The target is the hydrogenase maturation factor HypA.

Target sequence: MHEITLCHHAMEIMQQHARQNHARRITAVWFEIGAFSCVEAESLRFCFDMVCRGTLAEGCELHLLEQQAQCWCHDCRVDVQLLAPQVLVCPQCGGRNLRVQADDGLQLKRLEIE

Starting binder sequence: SPSIFKFYLPAFPEEELEKLLERFGEKGRKLREEYRRNKGGVVEFALTEEEFDRFVRIMKEVLREA

A model of the two together, with the target as the first chain:
Amino acid sequence: MHEITLCHHAMEIMQQHARQNHARRITAVWFEIGAFSCVEAESLRFCFDMVCRGTLAEGCELHLLEQQAQCWCHDCRVDVQLLAPQVLVCPQCGGRNLRVQADDGLQLKRLEIE
Amino acid sequence: SPSIFKFYLPAFPEEELEKLLERFGEKGRKLREEYRRNKGGVVEFALTEEEFDRFVRIMKEVLREA
Repeated sequence: MHEITLCHHAMEIMQQHARQNHARRITAVWFEIGAFSCVEAESLRFCFDMVCRGTLAEGCELHLLEQQAQCWCHDCRVDVQLLAPQVLVCPQCGGRNLRVQADDGLQLKRLEIE
Repeated sequence: SPSIFKFYLPAFPEEELEKLLERFGEKGRKLREEYRRNKGGVVEFALTEEEFDRFVRIMKEVLREA
């Protein structure tokens, strides 16, 4: 999924929450980025600024929180945290029998409004 | 007066990007040329605030149609 599409969807979620809370403006937003989403922060900030232009969220602060690269190790039968999303090796057993969970790329964690 | 805007065009799906740049007219053609020259990196491009607002409006229209 491309960053502009993620931001377009994120804006719809933000506007829905703002409308529910009768906000006049969105001043800051916190999104969590899935470790395996392949989202580049600079590209995401570019897209976010564009999508917010002309909306209640124009000029709002964007806070990006990166998730840890967690996956399931079939050999150890536990969730493990990888050293990096590109290093698909279990840190406990050294095996590669891993399952990466799908994610949405961006999860809305917090919204500040006026 | 114009300002320098940074464009990271790989953030767009290719089909939507082409529609956007075509609808943006002359400046869309110039932006496409600069993007090709840079081999897909960040492109710095001069636009007035009004032109950038128009770019954003077209972008939102194209995304809604997809």

Every structure and every effect on binding described here is computed by a model, not measured.

Trial 1. What happens with I4→P, in the binder's first strand?

Prediction: The design ranks better, and P4 is carried forward. Neither isoleucine nor proline makes a lasting contact with the target here, so the contacts do not explain the gain.

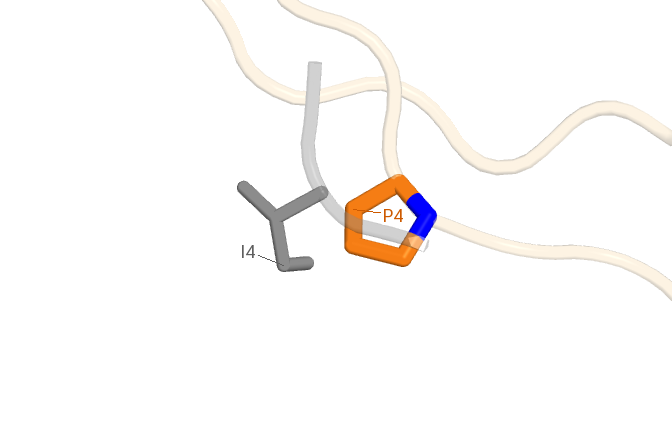
The binder's I4→P, with the old side chain in gray and the new in orange; target residues, blue in close-ups, are too distant to be drawn. These views use one predicted model apiece and draw its polar contacts as dashes; only those that persist from model to model count as bonds in the text.

Trial 2. How does F5→L/Y8→Q/D53→E fare, changing the first strand, the loop after it and helix 3?

Prediction: It is far less likely to bind, by the model. In the running best, binder F5 grazes target R53, Y8 lies against target S43 and F46, and D53 forms a salt bridge with target R53. The variant cannot be placed reliably, and the three edits cannot be judged separately here.

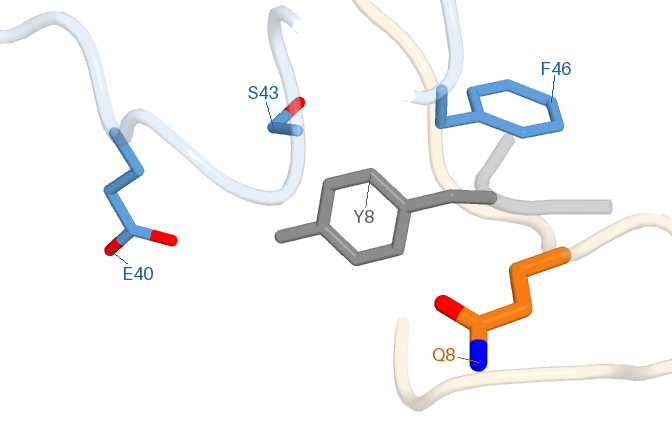
Y8→Q laid onto the earlier pose, near target E40, S43 and F46.

Trial 3. What about Y8→S/F12→R/F52→I, which replaces two aromatic rings in the loop and one in helix 3?

Prediction: This is a poorer predicted binder. The rings rest on target S43 and F46, on I4, and on M50 and R53, respectively. Without them the binder's position is uncertain, plausibly because so much nonpolar surface goes at once.

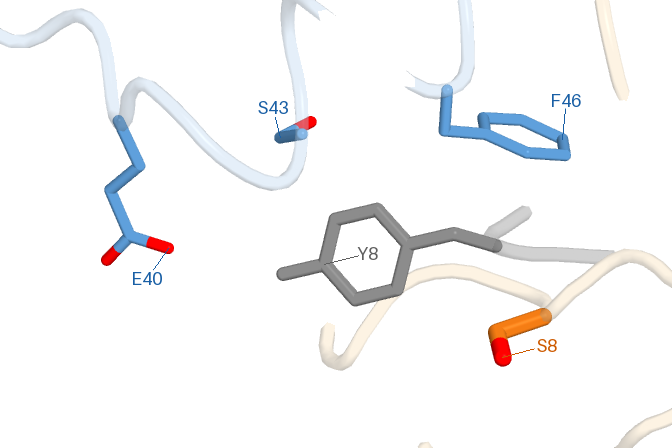
Y8→S overlaid on the earlier pose, with target E40, S43 and F46.

Trial 4. What does P10→H do in the same loop?

Prediction: It ranks far better and joins P4 in the running best. Proline only brushes target H2, whereas histidine hydrogen-bonds to target E40. Its neighbours gain contacts too: binder F7 with target F46, Y8 with target E42, and F12 with target M50. A donor facing the carboxylate, perhaps helped by a freer backbone, seems to seat the whole loop more closely.

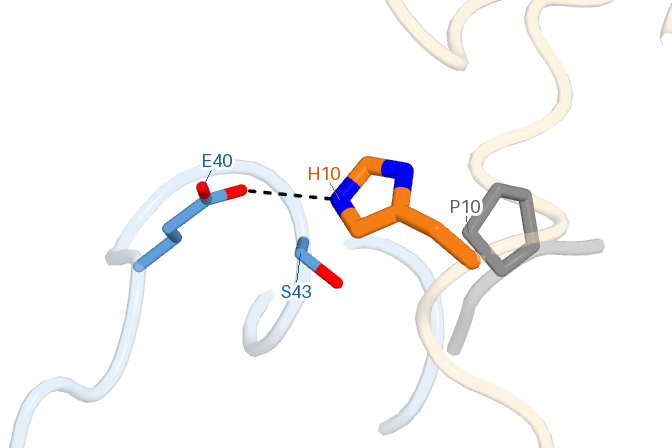
P10→H beside target E40 and S43.

Trial 5. How does E15→R/F52→L/R54→E compare, with one edit in helix 1 and two in helix 3?

Prediction: The set is predicted to stabilize the complex, and all three edits are kept. Binder F52 by now touches only target R53, while leucine reaches both M50 and R53; binder F12 gives up its contact with target M50. Positions 15 and 54 have no persistent target contact before or after. Leucine may fit the site better, but the two charge reversals could also contribute.

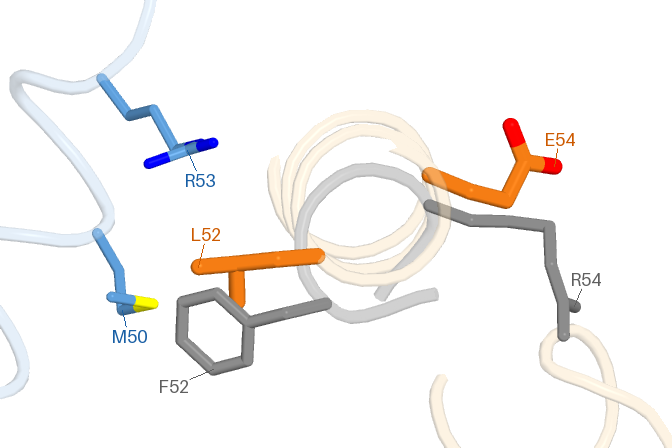
F52→L and R54→E, with target M50 and R53.

Trial 6. What follows from D53→E alone, in helix 3?

Prediction: The design ranks far worse. Both acids form a salt bridge with target R53, so the contacts leave the drop unexplained. Glutamate's extra methylene may make the pairing more strained or more mobile.

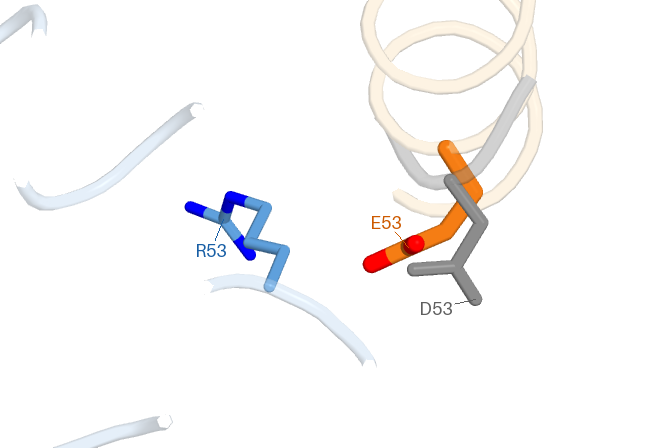
The binder's D53→E next to target R53.

Trial 7. And F12→R on its own, in the loop?

Prediction: By the model, binding becomes much less likely. Binder F12 nestles against target I4 and F46, and with arginine no dependable arrangement emerges. A charged group is probably costly to bury between two hydrophobic side chains.

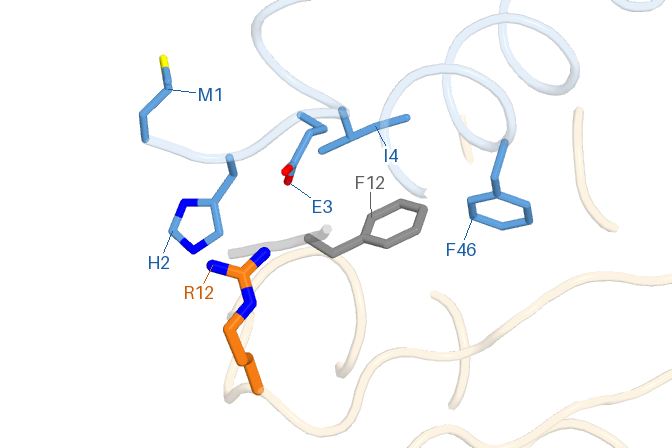
F12→R laid onto the earlier pose, among target M1, H2, E3, I4 and F46.

Trial 8. What is the effect of L63→V, near the end of helix 3?

Prediction: It is predicted to destabilize the complex greatly. Leucine meets target I4 and H8, while the valine variant has no clear placement. Valine is shorter and less suited to helices, so either reach or helix stability could be responsible.

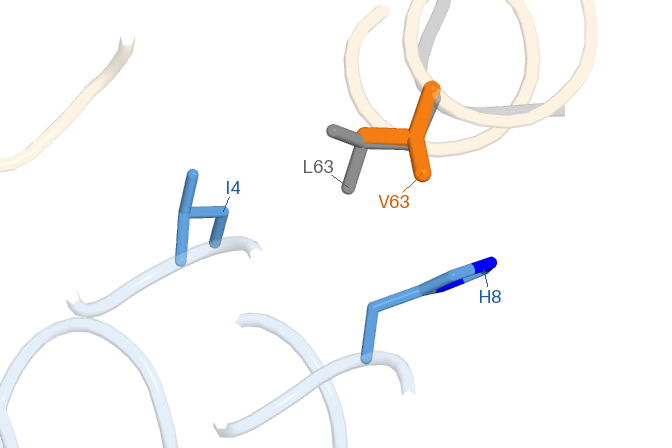
L63→V overlaid on the earlier pose, facing target I4 and H8.

Trial 9. How does E49→I, early in that helix, turn out?

Prediction: The result is a far poorer predicted binder. E49 forms a salt bridge with target R53, which isoleucine cannot do, and the model is unsure where the variant sits. This suggests that the arginine needs binder E49 as well as D53.

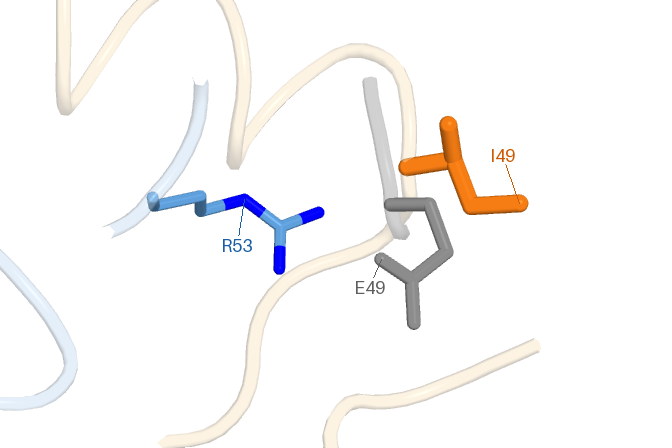
E49→I placed on the earlier pose, beside target R53.

Trial 10. What about L52→Q, one turn further along?

Prediction: It ranks far worse than the running best. Leucine leans on target M50 and R53; with glutamine, the complex has no trustworthy structure. The two are similar in size, so the likely problem is a polar amide against methionine and the hydrocarbon stem of arginine.

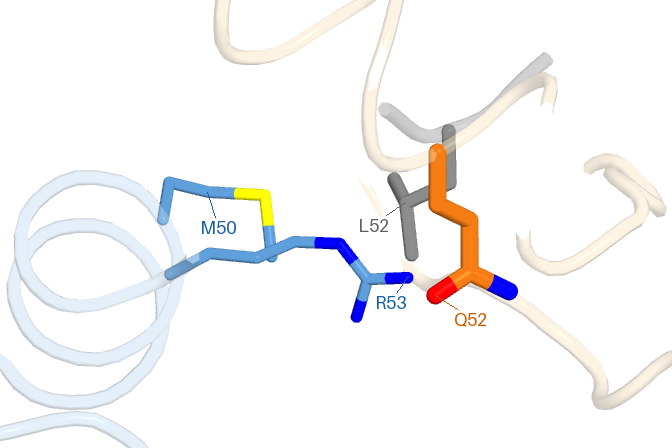
L52→Q laid onto the earlier pose, with target M50 and R53.

Trial 11. Where does P13→T/V56→L/V62→I lead, with one edit in the loop and two in helix 3?

Prediction: The model finds it far less likely to bind. The binder adopts a different pose, in which position 13 loses target H2 and position 56 trades target M50 and R53 for F46. Position 62 has no steady partner in either design. The larger leucine might crowd its old site, but this trial does not isolate it.

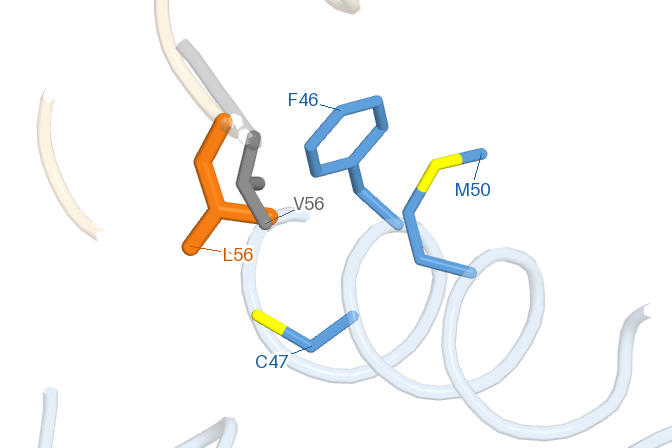
V56→L with the old binder laid onto the new pose, near target F46, C47 and M50.

Trial 12. What does F12→Y do, adding a hydroxyl to the loop's phenylalanine?

Prediction: It is predicted to destabilize the complex severely. Phenylalanine sits against target I4 and F46, but the tyrosine variant cannot be positioned with any certainty. Taken with the arginine result, this suggests a snug, nonpolar site with little room for a longer, polar-tipped side chain.

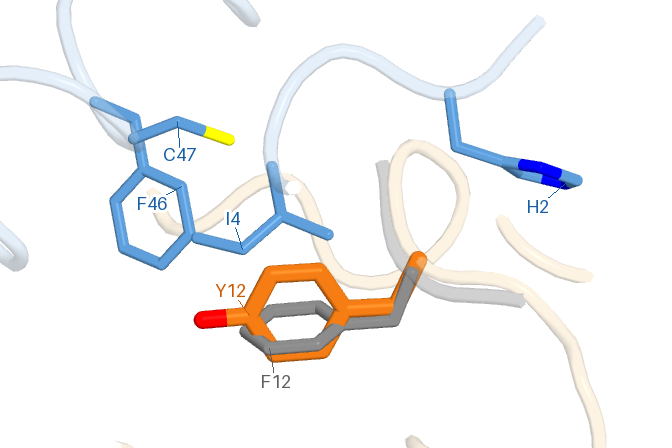
F12→Y overlaid on the earlier pose, among target H2, I4, F46 and C47.

Trial 13. How does the loop edit P13→T behave by itself?

Prediction: It ranks far worse. Proline's contact with target H2 disappears, the binder shifts, and binder L63 loses target H8. A loop edit can thus disturb contacts in helix 3, and this one may explain much of trial 11.

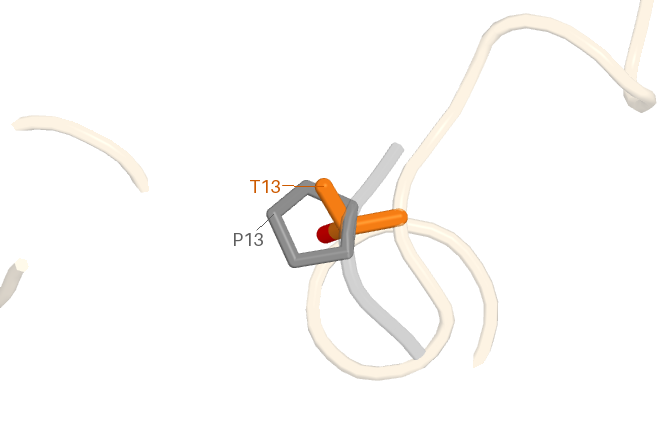
P13→T with the old binder laid onto the new pose, and no target residue near enough to draw.

Trial 14. What comes of F12→Q/P13→T/K60→R, spanning the loop and helix 3?

Prediction: This is a much poorer predicted binder. In the running best, F12 touches target I4 and F46, and P13 touches target H2. K60 lies along target V51 and hydrogen-bonds to the backbone of V51 and R53. The variant's placement is unresolved, and since P13→T is damaging alone, little can be concluded about the other two edits.

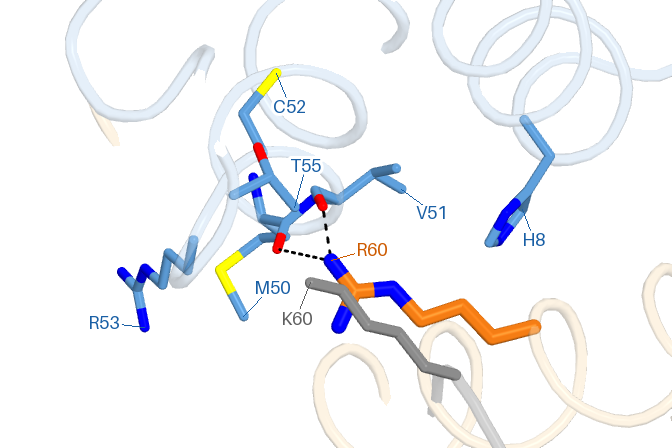
K60→R, with target H8, M50, V51, C52, R53 and T55.

Trial 15. What happens with K60→E, in helix 3?

Prediction: The design is far less likely to bind, by the model. Lysine donates hydrogen bonds to the target backbone at V51 and R53, where a target helix ends. Glutamate cannot donate to those carbonyls and may be repelled by them, which could be why no reliable pose is found.

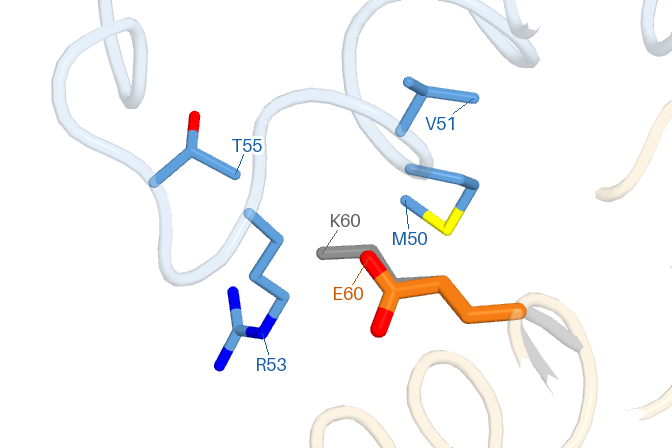
K60→E placed on the earlier pose, near target M50, V51, R53 and T55.

Trial 16. How does Y8→K fare in the loop?

Prediction: It ranks far worse. Tyrosine hydrogen-bonds to target E42 and lies against E42, S43 and F46. Lysine still touches target E42 and S43 and gains a salt bridge to E40, but it loses the hydrogen bond and the F46 contact. The new charge pair apparently cannot replace what the ring and its hydroxyl supply.

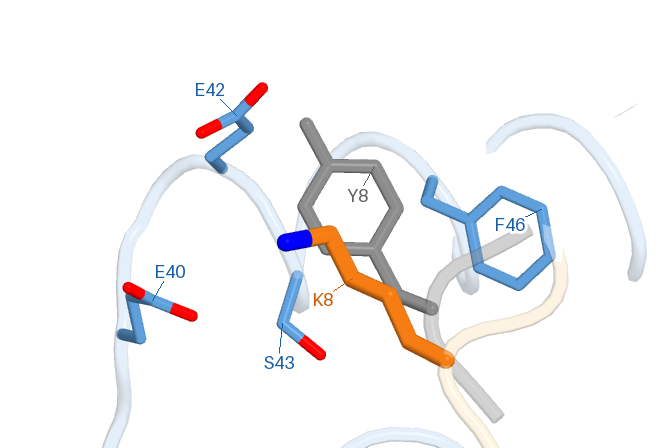
Y8→K among target E40, E42, S43 and F46.

Trial 17. What about P13→I, also in the loop?

Prediction: It ranks about the same, and the running best keeps proline. Both residues rest against target H2. Threonine, branched like isoleucine but smaller and polar, loses that contact, so nonpolar packing seems to matter more here than proline's rigid ring.

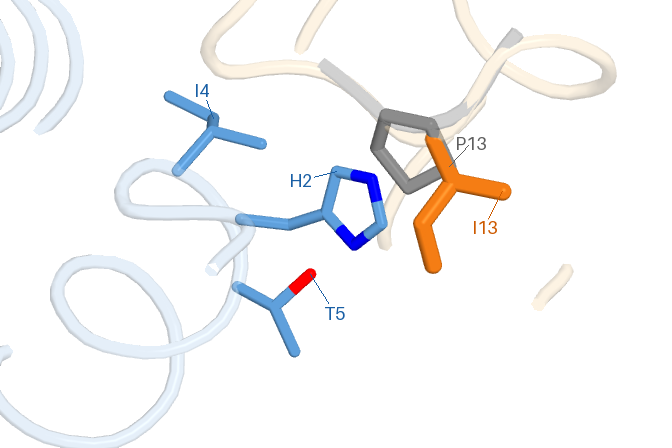
P13→I beside target H2, I4 and T5.

Trial 18. What does F7→R do in the first strand?

Prediction: It is predicted to destabilize the complex sharply. Binder F7 meets the ring of target F46, and the arginine variant has no well-defined position. That patch probably prefers a nonpolar partner.

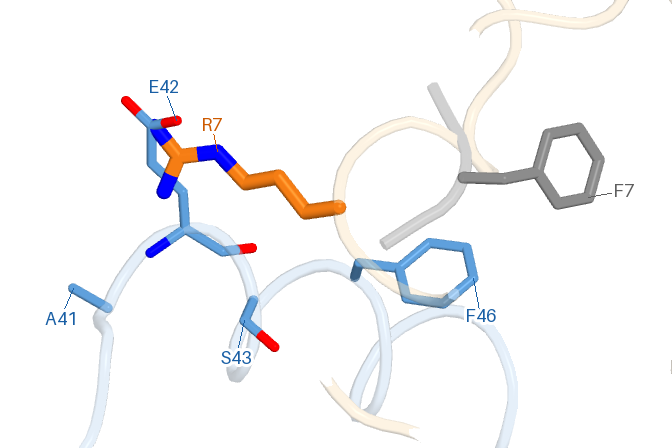
F7→R laid onto the earlier pose, with target A41, E42, S43 and F46.

Trial 19. And F7→P, at the same position?

Prediction: It is a poorer predicted binder, so F7 stays. Proline keeps the contact with target F46, which fits a milder loss than with arginine. It offers less surface than phenylalanine, however, and may distort the strand.

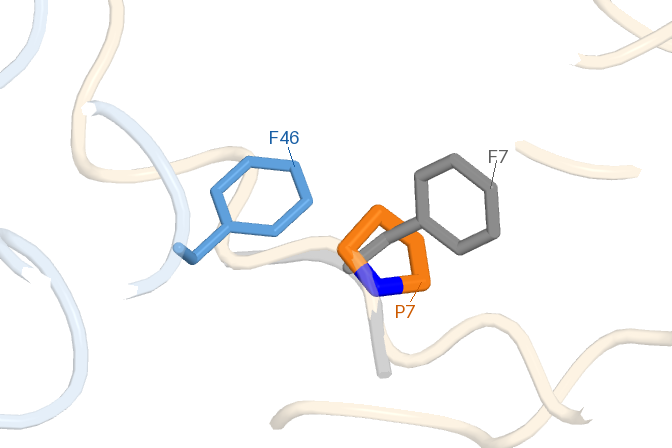
F7→P next to target F46.

The overall best is the design from trial 5, which carries I4→P/P10→H/E15→R/F52→L/R54→E. It is a far better predicted binder than the start, and its interface is modelled with confidence.

Final binder sequence: SPSPFKFYLHAFPERELEKLLERFGEKGRKLREEYRRNKGGVVEFALTEEELDEFVRIMKEVLREA

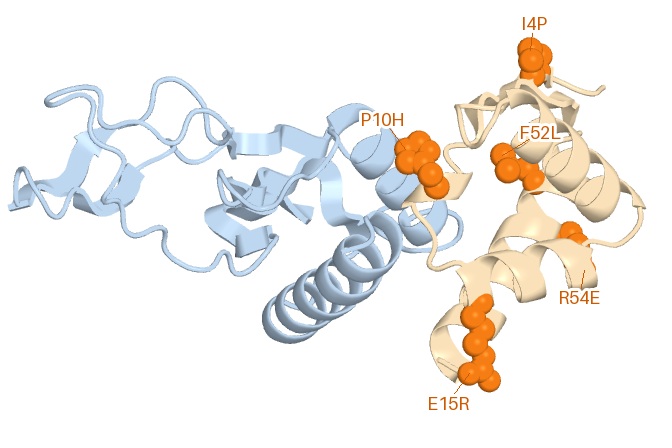
The whole final complex, with the target in pale blue, the binder in pale orange and the side chains that differ from the start as orange spheres.

What, then, does HypA want from a binder? Along the strand and loop, the predictions favor phenylalanine at 7 against target F46, and tyrosine at 8 to cover target S43 and F46 while hydrogen-bonding to E42. They favor histidine at 10, the one large gain, for its hydrogen bond to target E40. Binder A11 pairs backbone to backbone with target I4, phenylalanine at 12 fits against target I4 and F46, and a nonpolar proline or isoleucine at 13 suits target H2.

Along helix 3, they favor the acids E49 and D53 around target R53, and lysine at 60 for the target backbone at V51 and R53. Nonpolar side chains complete this face: L52 and V56 on target M50 and R53, M59 on target M50 and V51, and L63 on target I4 and H8.

The predictions argue against positive charge at binder positions 7, 8 and 12, polar replacements at 13 and 52, removing the acid at 49 and reversing the charge at 60. Even the conservative D53→E, F12→Y and L63→V each rank far worse, so side-chain length and shape appear to matter as well as chemical class.